# Designing a nanobody against a HEPN domain protein

The target is a HEPN domain-containing protein from Eubacteriales bacteria, possibly just one domain of it.

Target sequence: MAKTRADRKNYKCAFQKHAHTYDNWKNGSDISRRLLLCYCVECGLKCKIMQDNNIYRTSQADTDLEKVLGTHDFRLLLKAVKHAKVYQFKEFKTEYNEVVTAENFHQVCRYCIEQKKGETDSLNEFEKILKAIAEWLKEEI

Starting nanobody: QVQLVESGGGLVQAEGSLRLSCLVSGDTEYVVYMGWYRQAPGKQREFVARINFAGTIKYADSVRGRFTISKDNSKKTLYLQMGSLQPEDTAVYYCRLGSYGSYWGQGTQVTVSS

A model of the two together, with the target as the first chain:
């Protein structure tokens, strides 16, 4: 099945539009808000990765870069950008006792999966980190 | 929650100098940048200077060479040293902090006469 291509300009535009919508969030669920932020940060990081590698089109990416541009894993994306701040993504467990990391946090938002009851507010802490990354990206791309 | 309080504004003669301070309080763990913006009467708020968490500094072209941004982490204070001031530098100067949100101070008036 064919996939839609996204180039640097598309990632930048998507970041800006998603950041604007997030910053002006009025109505809607917490999971939708967090999911939008996940895509916002993903698009911004991919834009910066392309910028850092002096490429404009994804067809210019080598095999390793292409894999990075295809991921939702925030840790891999942050490792690939230049000069990113180091963030501690504290692992937590879902209501099903499954571990959530920077790799799969977007799935928790996508599928409305709750964190394990009685623990610290790990969803909000993840969201704070992603918001800080988005603020940084506003100044970098 | 983060709070920003600017000080050091005032009236100064052209070619004079002024130092602005911005005291930061609250949760600073997620700070990614701090900066200064200004807004002259009837104009849009404009960027002046920014320092990020790694110490990288950026200036607006209109102030490069005349203004110096710095910070003192032990005092949680951001500074803007303004030299060679001209009447067009007259504005309300705002401290801005980027973290898990964008935070603004209330502003401090700088007026450069004649």
């Amino acid at each position: 099945m064919a996939k839609t291509r996204a180039d640097r300009k598309n990632y930048k535009c998507a970041f800006q539009k998603h950041a604007h919508t997030y910053d002006n969030w009025k109505n809607g669920s917490d999971i939708s808000r967090r999911l939008l932020l996940c895509y916002c940060v993903e698009c911004g990081l991919k834009c910066k990765i392309m910028q850092d590698n002096n490429i404009y089109r994804t067809s210019q990416a080598d095999t390793d870069l292409e894999k990075v541009l295809g991921t939702h894993d925030f840790r891999l994306l942050l490792k690939a950008v230049k000069h990113a701040k180091v963030y501690q993504f504290k692992e937590f467990k879902t209501e099903y006792n499954e571990v959530v990391t920077a790799e799969n946090f977007h799935q928790v938002c996508r599928y409305c999966i709750e964190q394990k009851k009685g623990e610290t507010d790990s969803l909000n802490e993840f969201e704070k980190i992603l918001k800080a990354i988005a603020e940084w990206l506003k100044e970098e791309i | 929650q983060v709070q920003l309080v600017e000080s050091g504004g005032g009236l100064v003669q052209a070619e004079g100098s002024l130092r602005l301070s911005c005291l930061v309080s609250g949760d600073t763990e997620y700070v990614v940048y701090m900066g200064w913006y200004r807004q002259a009467p009837g104009k849009q708020r404009e960027f002046v200077a920014r320092i990020n968490f790694a110490g990288t500094i950026k200036y607006a072209d209109s102030v490069r060479g005349r203004f110096t941004i710095s910070k003192d982490n032990s005092k949680k204070t951001l500074y803007l040293q303004m030299g060679s001031l001209q009447p067009e530098d007259t504005a309300v100067y705002y401290c801005r902090l980027g973290s898990y949100g964008s935070y603004w101070g209330q502003g401090t008036q700088v007026t450069v006469s004649s």

The site combines a helical surface (target E125, K128, I129, K131, A132, E135, W136, E139 and E140) with a loop (H83, A84, K85 and Y87). The binder meets it with three loops, CDR1, CDR2 and CDR3. Numbering is sequential along each chain and follows no antibody scheme. Every structure and binding effect here comes from computation, not measurement.

Each candidate is made from the running best, and all edits are to the binder.

## CDR1 and the target loop

Q: The edit is E to R at position 29 in CDR1, whose backbone hydrogen-bonds to target K85. Is it predicted to compromise recognition of the target?

A: No, predicted recognition improves, and this candidate becomes the running best. R29 keeps the backbone bond and forms a salt bridge with target E125, while binder Y30 gains packing against target K128. Pairing opposite charges probably outweighs the cost of bringing arginine near the positive K128.

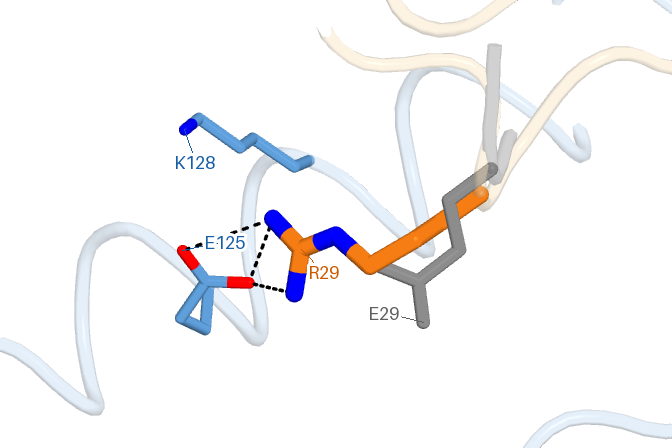
E to R at position 29 near target E125 and K128, with the old side chain gray, the new one orange and target residues blue. Throughout, dashed lines are the polar contacts of just the one model drawn; the description keeps to bonds found in a majority of the models.

Q: A candidate combines V to L at position 31, T to R at 56 and I to T at 57. V31 makes a backbone hydrogen bond to target K85; the two CDR2 residues have no lasting contact. Would it be expected to outcompete the running best?

A: No, it is predicted to lose. L31 keeps the bond, R56 forms a salt bridge with target E140, and T57 stays clear. However, binder Y30 and Y33 lose their packing on target Y87 and E139, respectively, which may outweigh the new bridge.

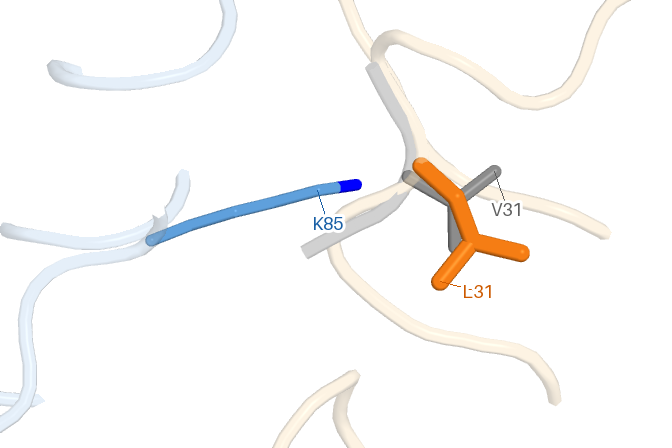
V to L at position 31, with target K85.

Q: Take V to L at position 31 alone, where the backbone bonds to target K85. Claim: this candidate and the running best are predicted to bind about equally. True or false?

A: False; its predicted binding is far worse. The K85 bond survives, but binder Y33 leaves target E139 and binder Y100 loses its backbone bond to target K131. In this background, the larger side chain may shift how the loops sit.

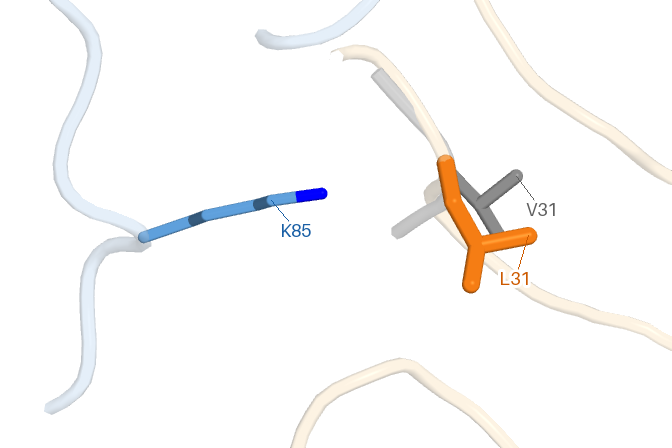
V to L at position 31, beside target K85.

## The aromatic contacts

Q: The edits are D to Q at position 27, R to F at 29 and F to Y at 53. D27 grazes target K128, R29 bonds to K85 and E125, and F53 packs against A84, K85 and W136. Do the predictions say to avoid this combination?

A: Yes, predicted binding drops sharply, and no reliable pose emerges. Phenylalanine cannot form the E125 salt bridge, a plausible cost, though the three effects cannot be separated.

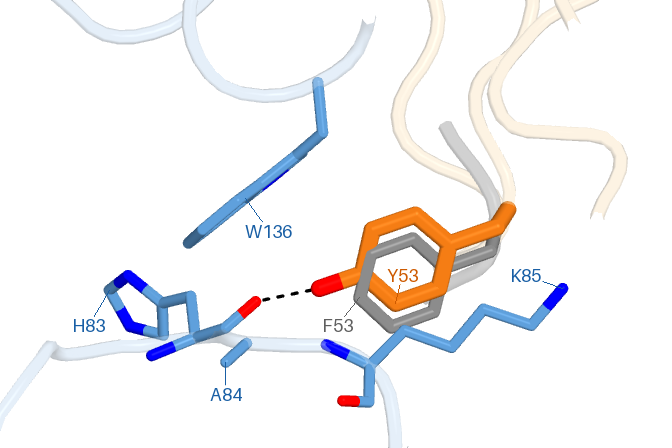
F to Y at position 53, with target H83, A84, K85 and W136.

Q: Consider Y to W at position 30, V to F at 32 and Y to H at 33. Y30 hydrogen-bonds to target E125 and rests against Y87, K128 and I129; V32 contacts A132, E135 and W136; Y33 lies against E139. Would one anticipate weaker predicted binding than for the running best?

A: Yes, much weaker binding is predicted, with no dependable placement on the target. Two enlarged side chains might crowd the helix, and tryptophan lacks the hydroxyl suited to E125.

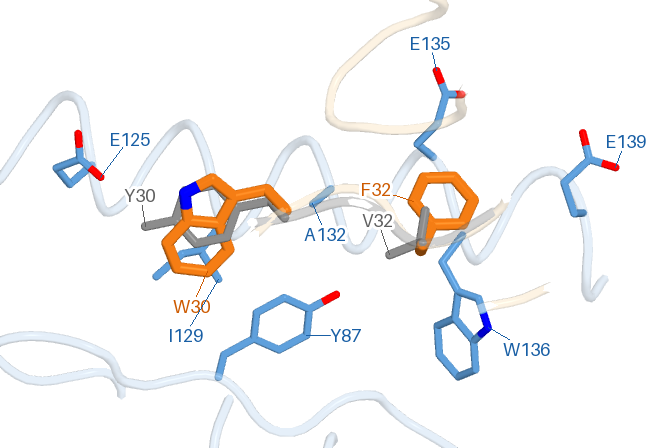
Y to W at position 30 and V to F at 32, overlaid on the earlier pose near target E125, I129, A132 and W136.

Q: Next come V to F at position 32, Y to L at 33 and S to R at 102. V32 sits against target A132, E135 and W136, Y33 against E139, and S102 in CDR3 brushes E135. Is recognition predicted to be compromised?

A: Yes, severely; the modelled complex has no settled arrangement. Phenylalanine may be too large for the space valine fills, but losing the Y33 ring could matter as much.

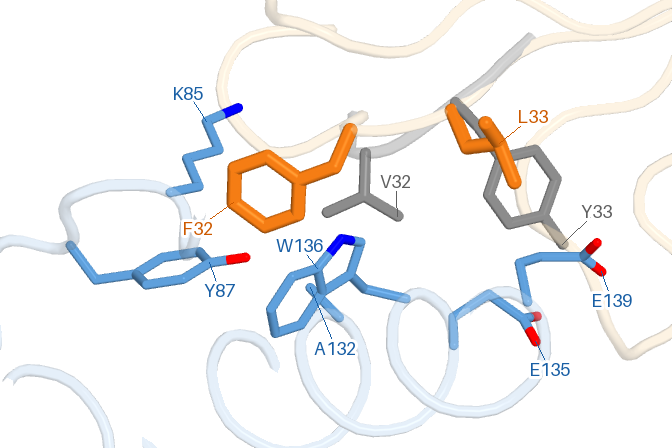
V to F at position 32 and Y to L at 33, overlaid on the earlier pose near target A132, W136 and E139.

Q: A candidate carries Y to W at position 30, F to L at 53 and S to F at 102. Y30 bonds to target E125, F53 packs on A84, K85 and W136, and S102 skims E135. Would it be expected to outcompete the running best?

A: No, it is predicted to lose by a wide margin, and its position is uncertain. Altering two contacting rings together may disturb the fit on both helix and loop.

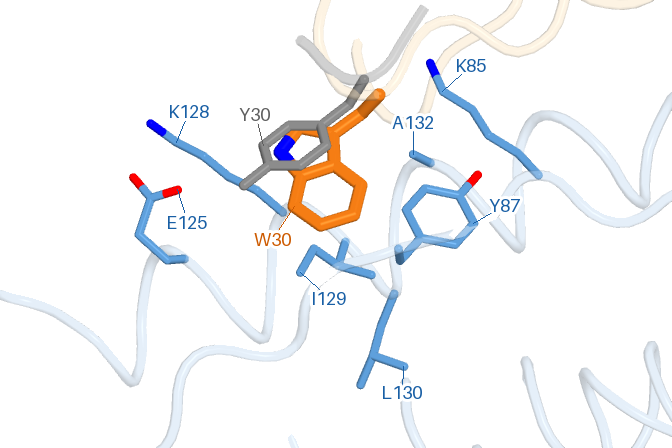
Y to W at position 30, overlaid on the earlier pose near target Y87, E125, K128 and I129.

Q: The edits are Y to W at position 30, S to G at 99 and Y to R at 100. Y30 bonds to target E125, S99 lightly touches K131, A132 and E135, and Y100 packs against K128 and K131. Claim: predicted binding stays about equal. True or false?

A: False; the candidate is predicted to bind far worse and finds no convincing pose. An arginine facing two lysines could be repelled, although W30 is also a suspect.

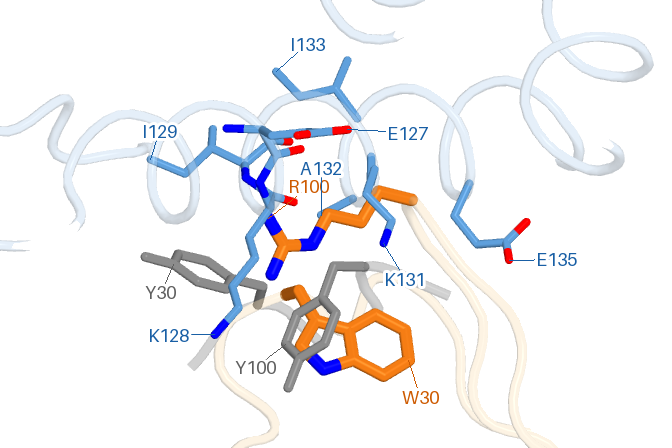
Y to W at position 30 and Y to R at 100, overlaid on the earlier pose near target K128, I129 and K131.

## CDR2 and the edges of the site

Q: Combine V to L at position 31, A to D at 54 and T to R at 56. V31 has its backbone bond to target K85, while A54 and T56 make no persistent contact. Do the predictions say to avoid these edits?

A: No, they boost predicted binding, and all three enter the running best. L31 retains its bond, D54 grazes target H83, and R56 packs on H83 and forms a salt bridge with E140. Binder N52 also gains a hydrogen bond to E140. Since L31 alone was harmful, the CDR2 pair probably compensates. L31 and R56 also appeared in a losing candidate, so their value seems to depend on their neighbors.

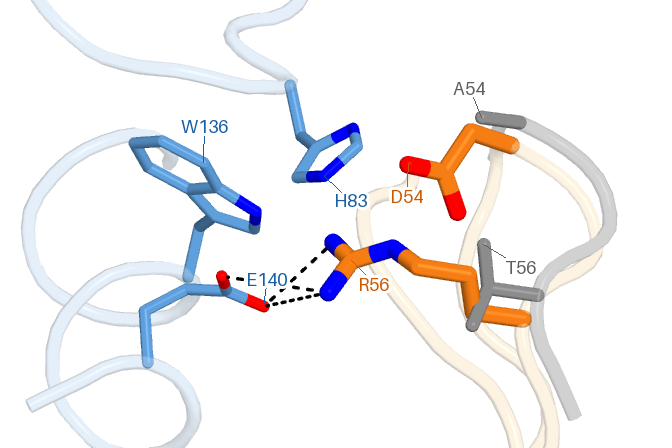
T to R at position 56 and A to D at 54, with target H83, W136 and E140.

Q: Take D to Y at position 27, Y to W at 30 and S to I at 102. D27 has no regular contact, Y30 touches target Y87, E125, K128 and I129, and S102 just reaches E135. Would one anticipate weaker predicted binding?

A: Yes, far weaker binding is predicted, without a trustworthy pose. Y30 is the only substantial contact edited, making its replacement the likeliest cause, though this is not isolated.

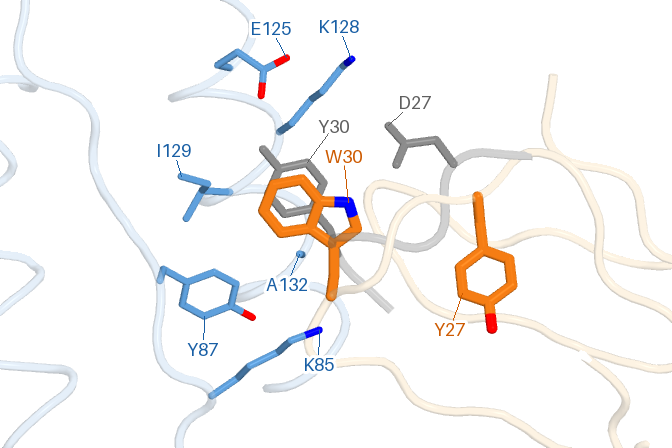
Y to W at position 30 and D to Y at 27, overlaid on the earlier pose near target E125, K128 and I129.

Q: The edit is I to T at position 57, a CDR2 residue with no stable target contact. Is it predicted to compromise recognition?

A: No, predicted recognition is essentially unaffected, and the running best stays. T57 also lies away from the target, which probably explains why a smaller, polar side chain matters so little.

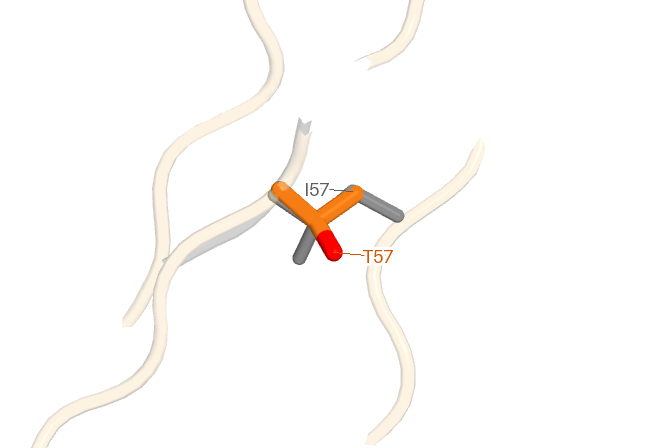
I to T at position 57, with no target residue close enough to draw.

Q: A candidate has R to D at position 29, F to Y at 53 and Y to F at 100. R29 forms the bridge to target E125, F53 rests on K85 and W136, and Y100 on K128 and K131. Would it be expected to outcompete the running best?

A: No, it is predicted to lose. D29 keeps the backbone bond to K85 but gives up the bridge. Y53 hydrogen-bonds to the backbone of target H83, A84 and K85, yet no longer packs on W136. F100 preserves the tyrosine's contacts. The lost bridge and W136 packing may outweigh the added hydrogen bonds.

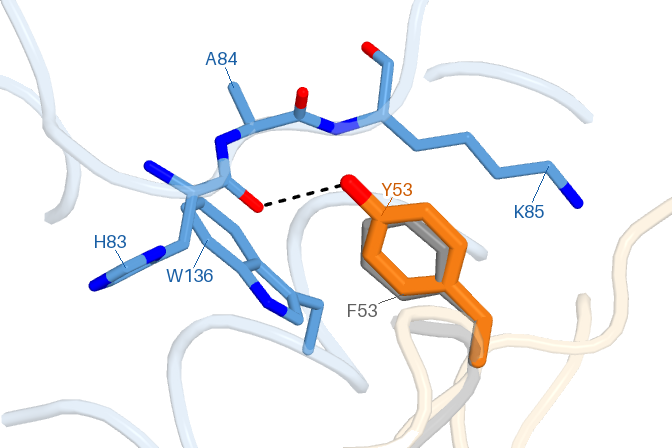
F to Y at position 53, among target H83, A84, K85 and W136.

Q: Consider M to L at position 34 in CDR1, which holds no contact with the target. Claim: the candidate and the running best are predicted to bind about equally. True or false?

A: True, about equally, so the edit is not adopted here. L34 makes no contact either, and exchanging similar hydrophobic residues probably leaves the loop undisturbed.

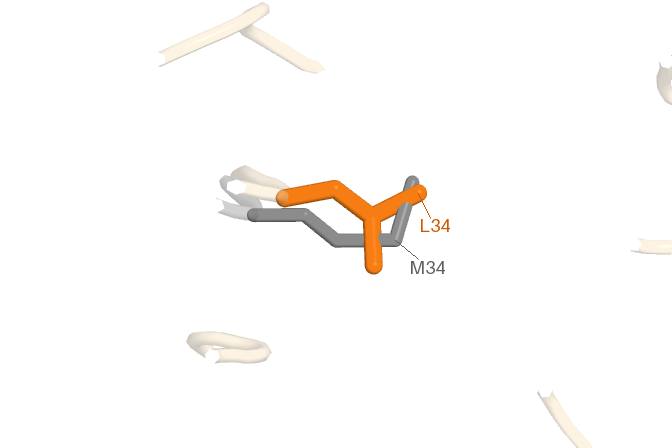
M to L at position 34, with no target residue near enough to show.

## The loops along the acidic helix

Q: The edits are Y to H at position 30, R to K at 56 and G to Q at 98. Y30 bonds to target E125 amid its packing contacts, R56 engages H83 and E140, and G98 in CDR3 grazes E135. Do the predictions say to avoid this set?

A: Yes, predicted binding falls steeply, leaving no credible pose. Histidine and lysine are shorter than the residues they replace and may miss their partners, but no single edit can be blamed.

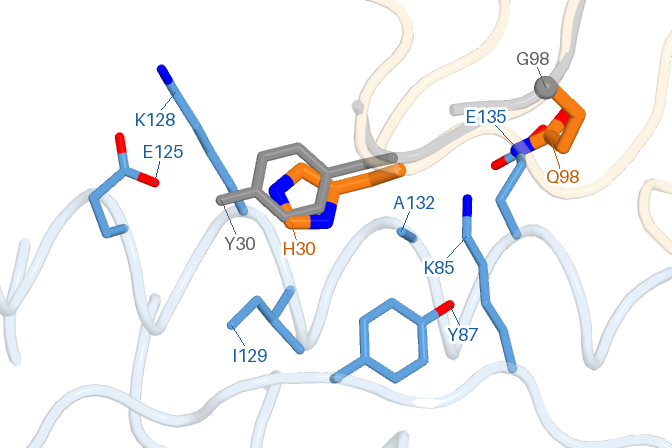
Y to H at position 30 and G to Q at 98, overlaid on the earlier pose near target E125, I129 and E135.

Q: Combine M to L at position 34, N to S at 52 and G to H at 98. M34 is clear of the target, N52 hydrogen-bonds to E140, and G98 only brushes E135. Would one anticipate weaker predicted binding?

A: No; better binding is predicted, and this becomes the running best. H98 packs against target E135 and hydrogen-bonds to it, while binder V32 and Y33 let go of that residue. S52 gives up the E140 bond, L34 stays clear, and binder F53 regains target A84. Binder R50 loses packing on target E139 but keeps their salt bridge. Histidine supplies a donor that glycine lacks and plausibly drives the gain, although S52 could contribute.

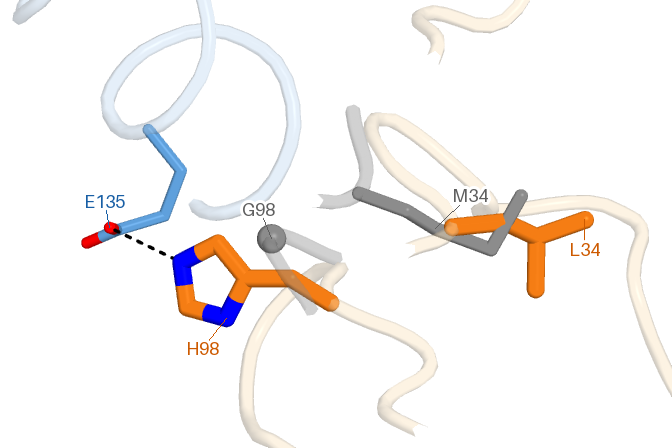
G to H at position 98 and M to L at 34, with target E135.

Q: Take Y to W at position 30, F to G at 53 and Y to F at 100. Y30 contacts target E125, K128 and I129; F53 contacts A84, K85 and W136; Y100 contacts K128 and K131. Is recognition predicted to be compromised?

A: Yes, predicted recognition suffers badly, with no well-defined pose. Glycine leaves nothing to pack against W136, which may compound a poor fit of W30.

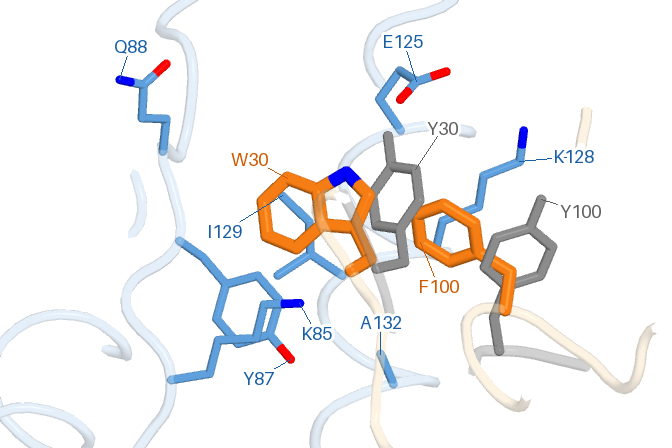
Y to W at position 30 and Y to F at 100, overlaid on the earlier pose near target E125, K128 and I129.

Q: The edit is Y to R at position 33, where the ring lies against target E139. Would the candidate be expected to outcompete the running best?

A: No, it is predicted to lose heavily and cannot be placed reliably. Arginine might seem suited to a glutamate, but the position appears to need tyrosine's shape. The earlier histidine and leucine candidates are consistent with that.

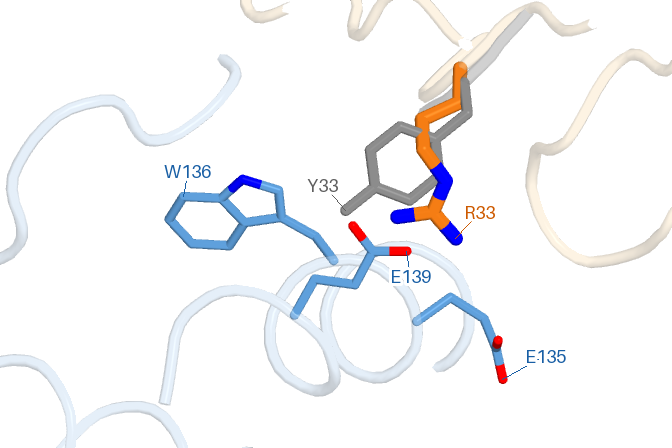
Y to R at position 33, overlaid on the earlier pose near target E135, W136 and E139.

Q: A candidate joins Y to W at position 30, Y to R at 33 and F to Y at 53. These residues rest on target K128 and I129, on E139, and on A84, K85 and W136, respectively. Claim: predicted binding stays about equal. True or false?

A: False; it is predicted to be far worse, with no secure pose. R33 did comparable damage alone, so little can be learned about the other two edits.

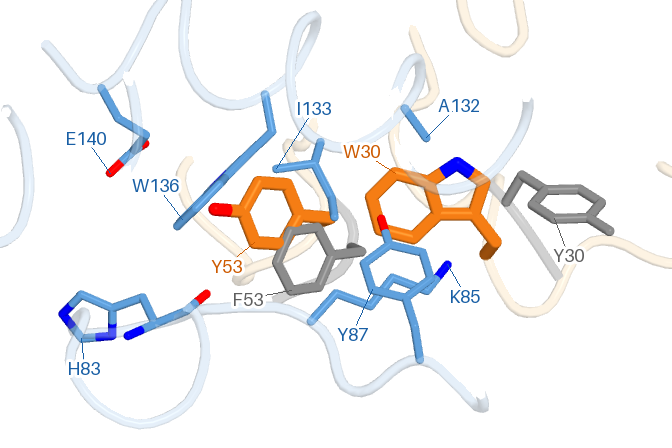
Y to W at position 30 and F to Y at 53, overlaid on the earlier pose near target K85, Y87 and W136.

## The assembled interface

The overall best is the candidate that introduced H98. It differs from the start by R29, L31, L34, S52, D54, R56 and H98, and is predicted to bind far better, with a confidently modelled interface.

Final nanobody: QVQLVESGGGLVQAEGSLRLSCLVSGDTRYLVYLGWYRQAPGKQREFVARISFDGRIKYADSVRGRFTISKDNSKKTLYLQMGSLQPEDTAVYYCRLHSYGSYWGQGTQVTVSS

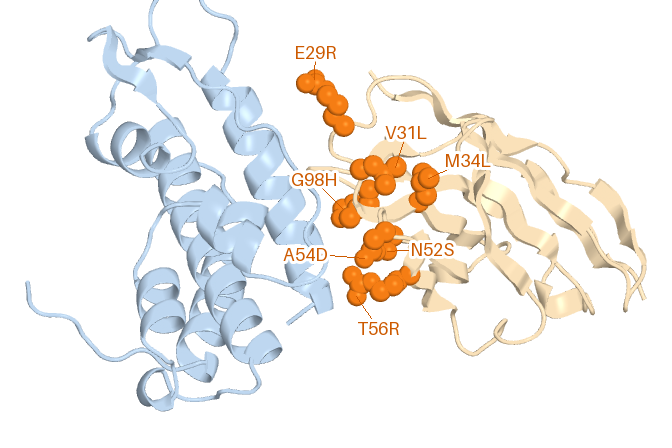
The whole final complex, with the target pale blue, the binder pale orange and side chains that differ from the start as orange spheres.

The predictions favor a binder that answers the target's glutamates: R29 for E125, R50 for E139, R56 for E140, and a hydrogen-bonding H98 for E135. The backbone at binder positions 29 and 31 holds target K85.

They also favor keeping the original packing residues: Y30 against target E125, K128 and I129, a compact V32 on A132 and W136, Y33 on E139, F53 between the loop and W136, and an aromatic ring at 100 along K128 and K131. Binder positions 34 and 57 tolerate the substitutions tried.

The predictions argue against arginine at 33, and against leucine at 31 without the accompanying CDR2 edits. Every candidate that replaced Y30, V32 or F53, or removed the positive charge from R29, also fared worse, though always with other edits present. Overall, the predictions favor adding charged or polar contacts around the aromatic core while leaving that core intact.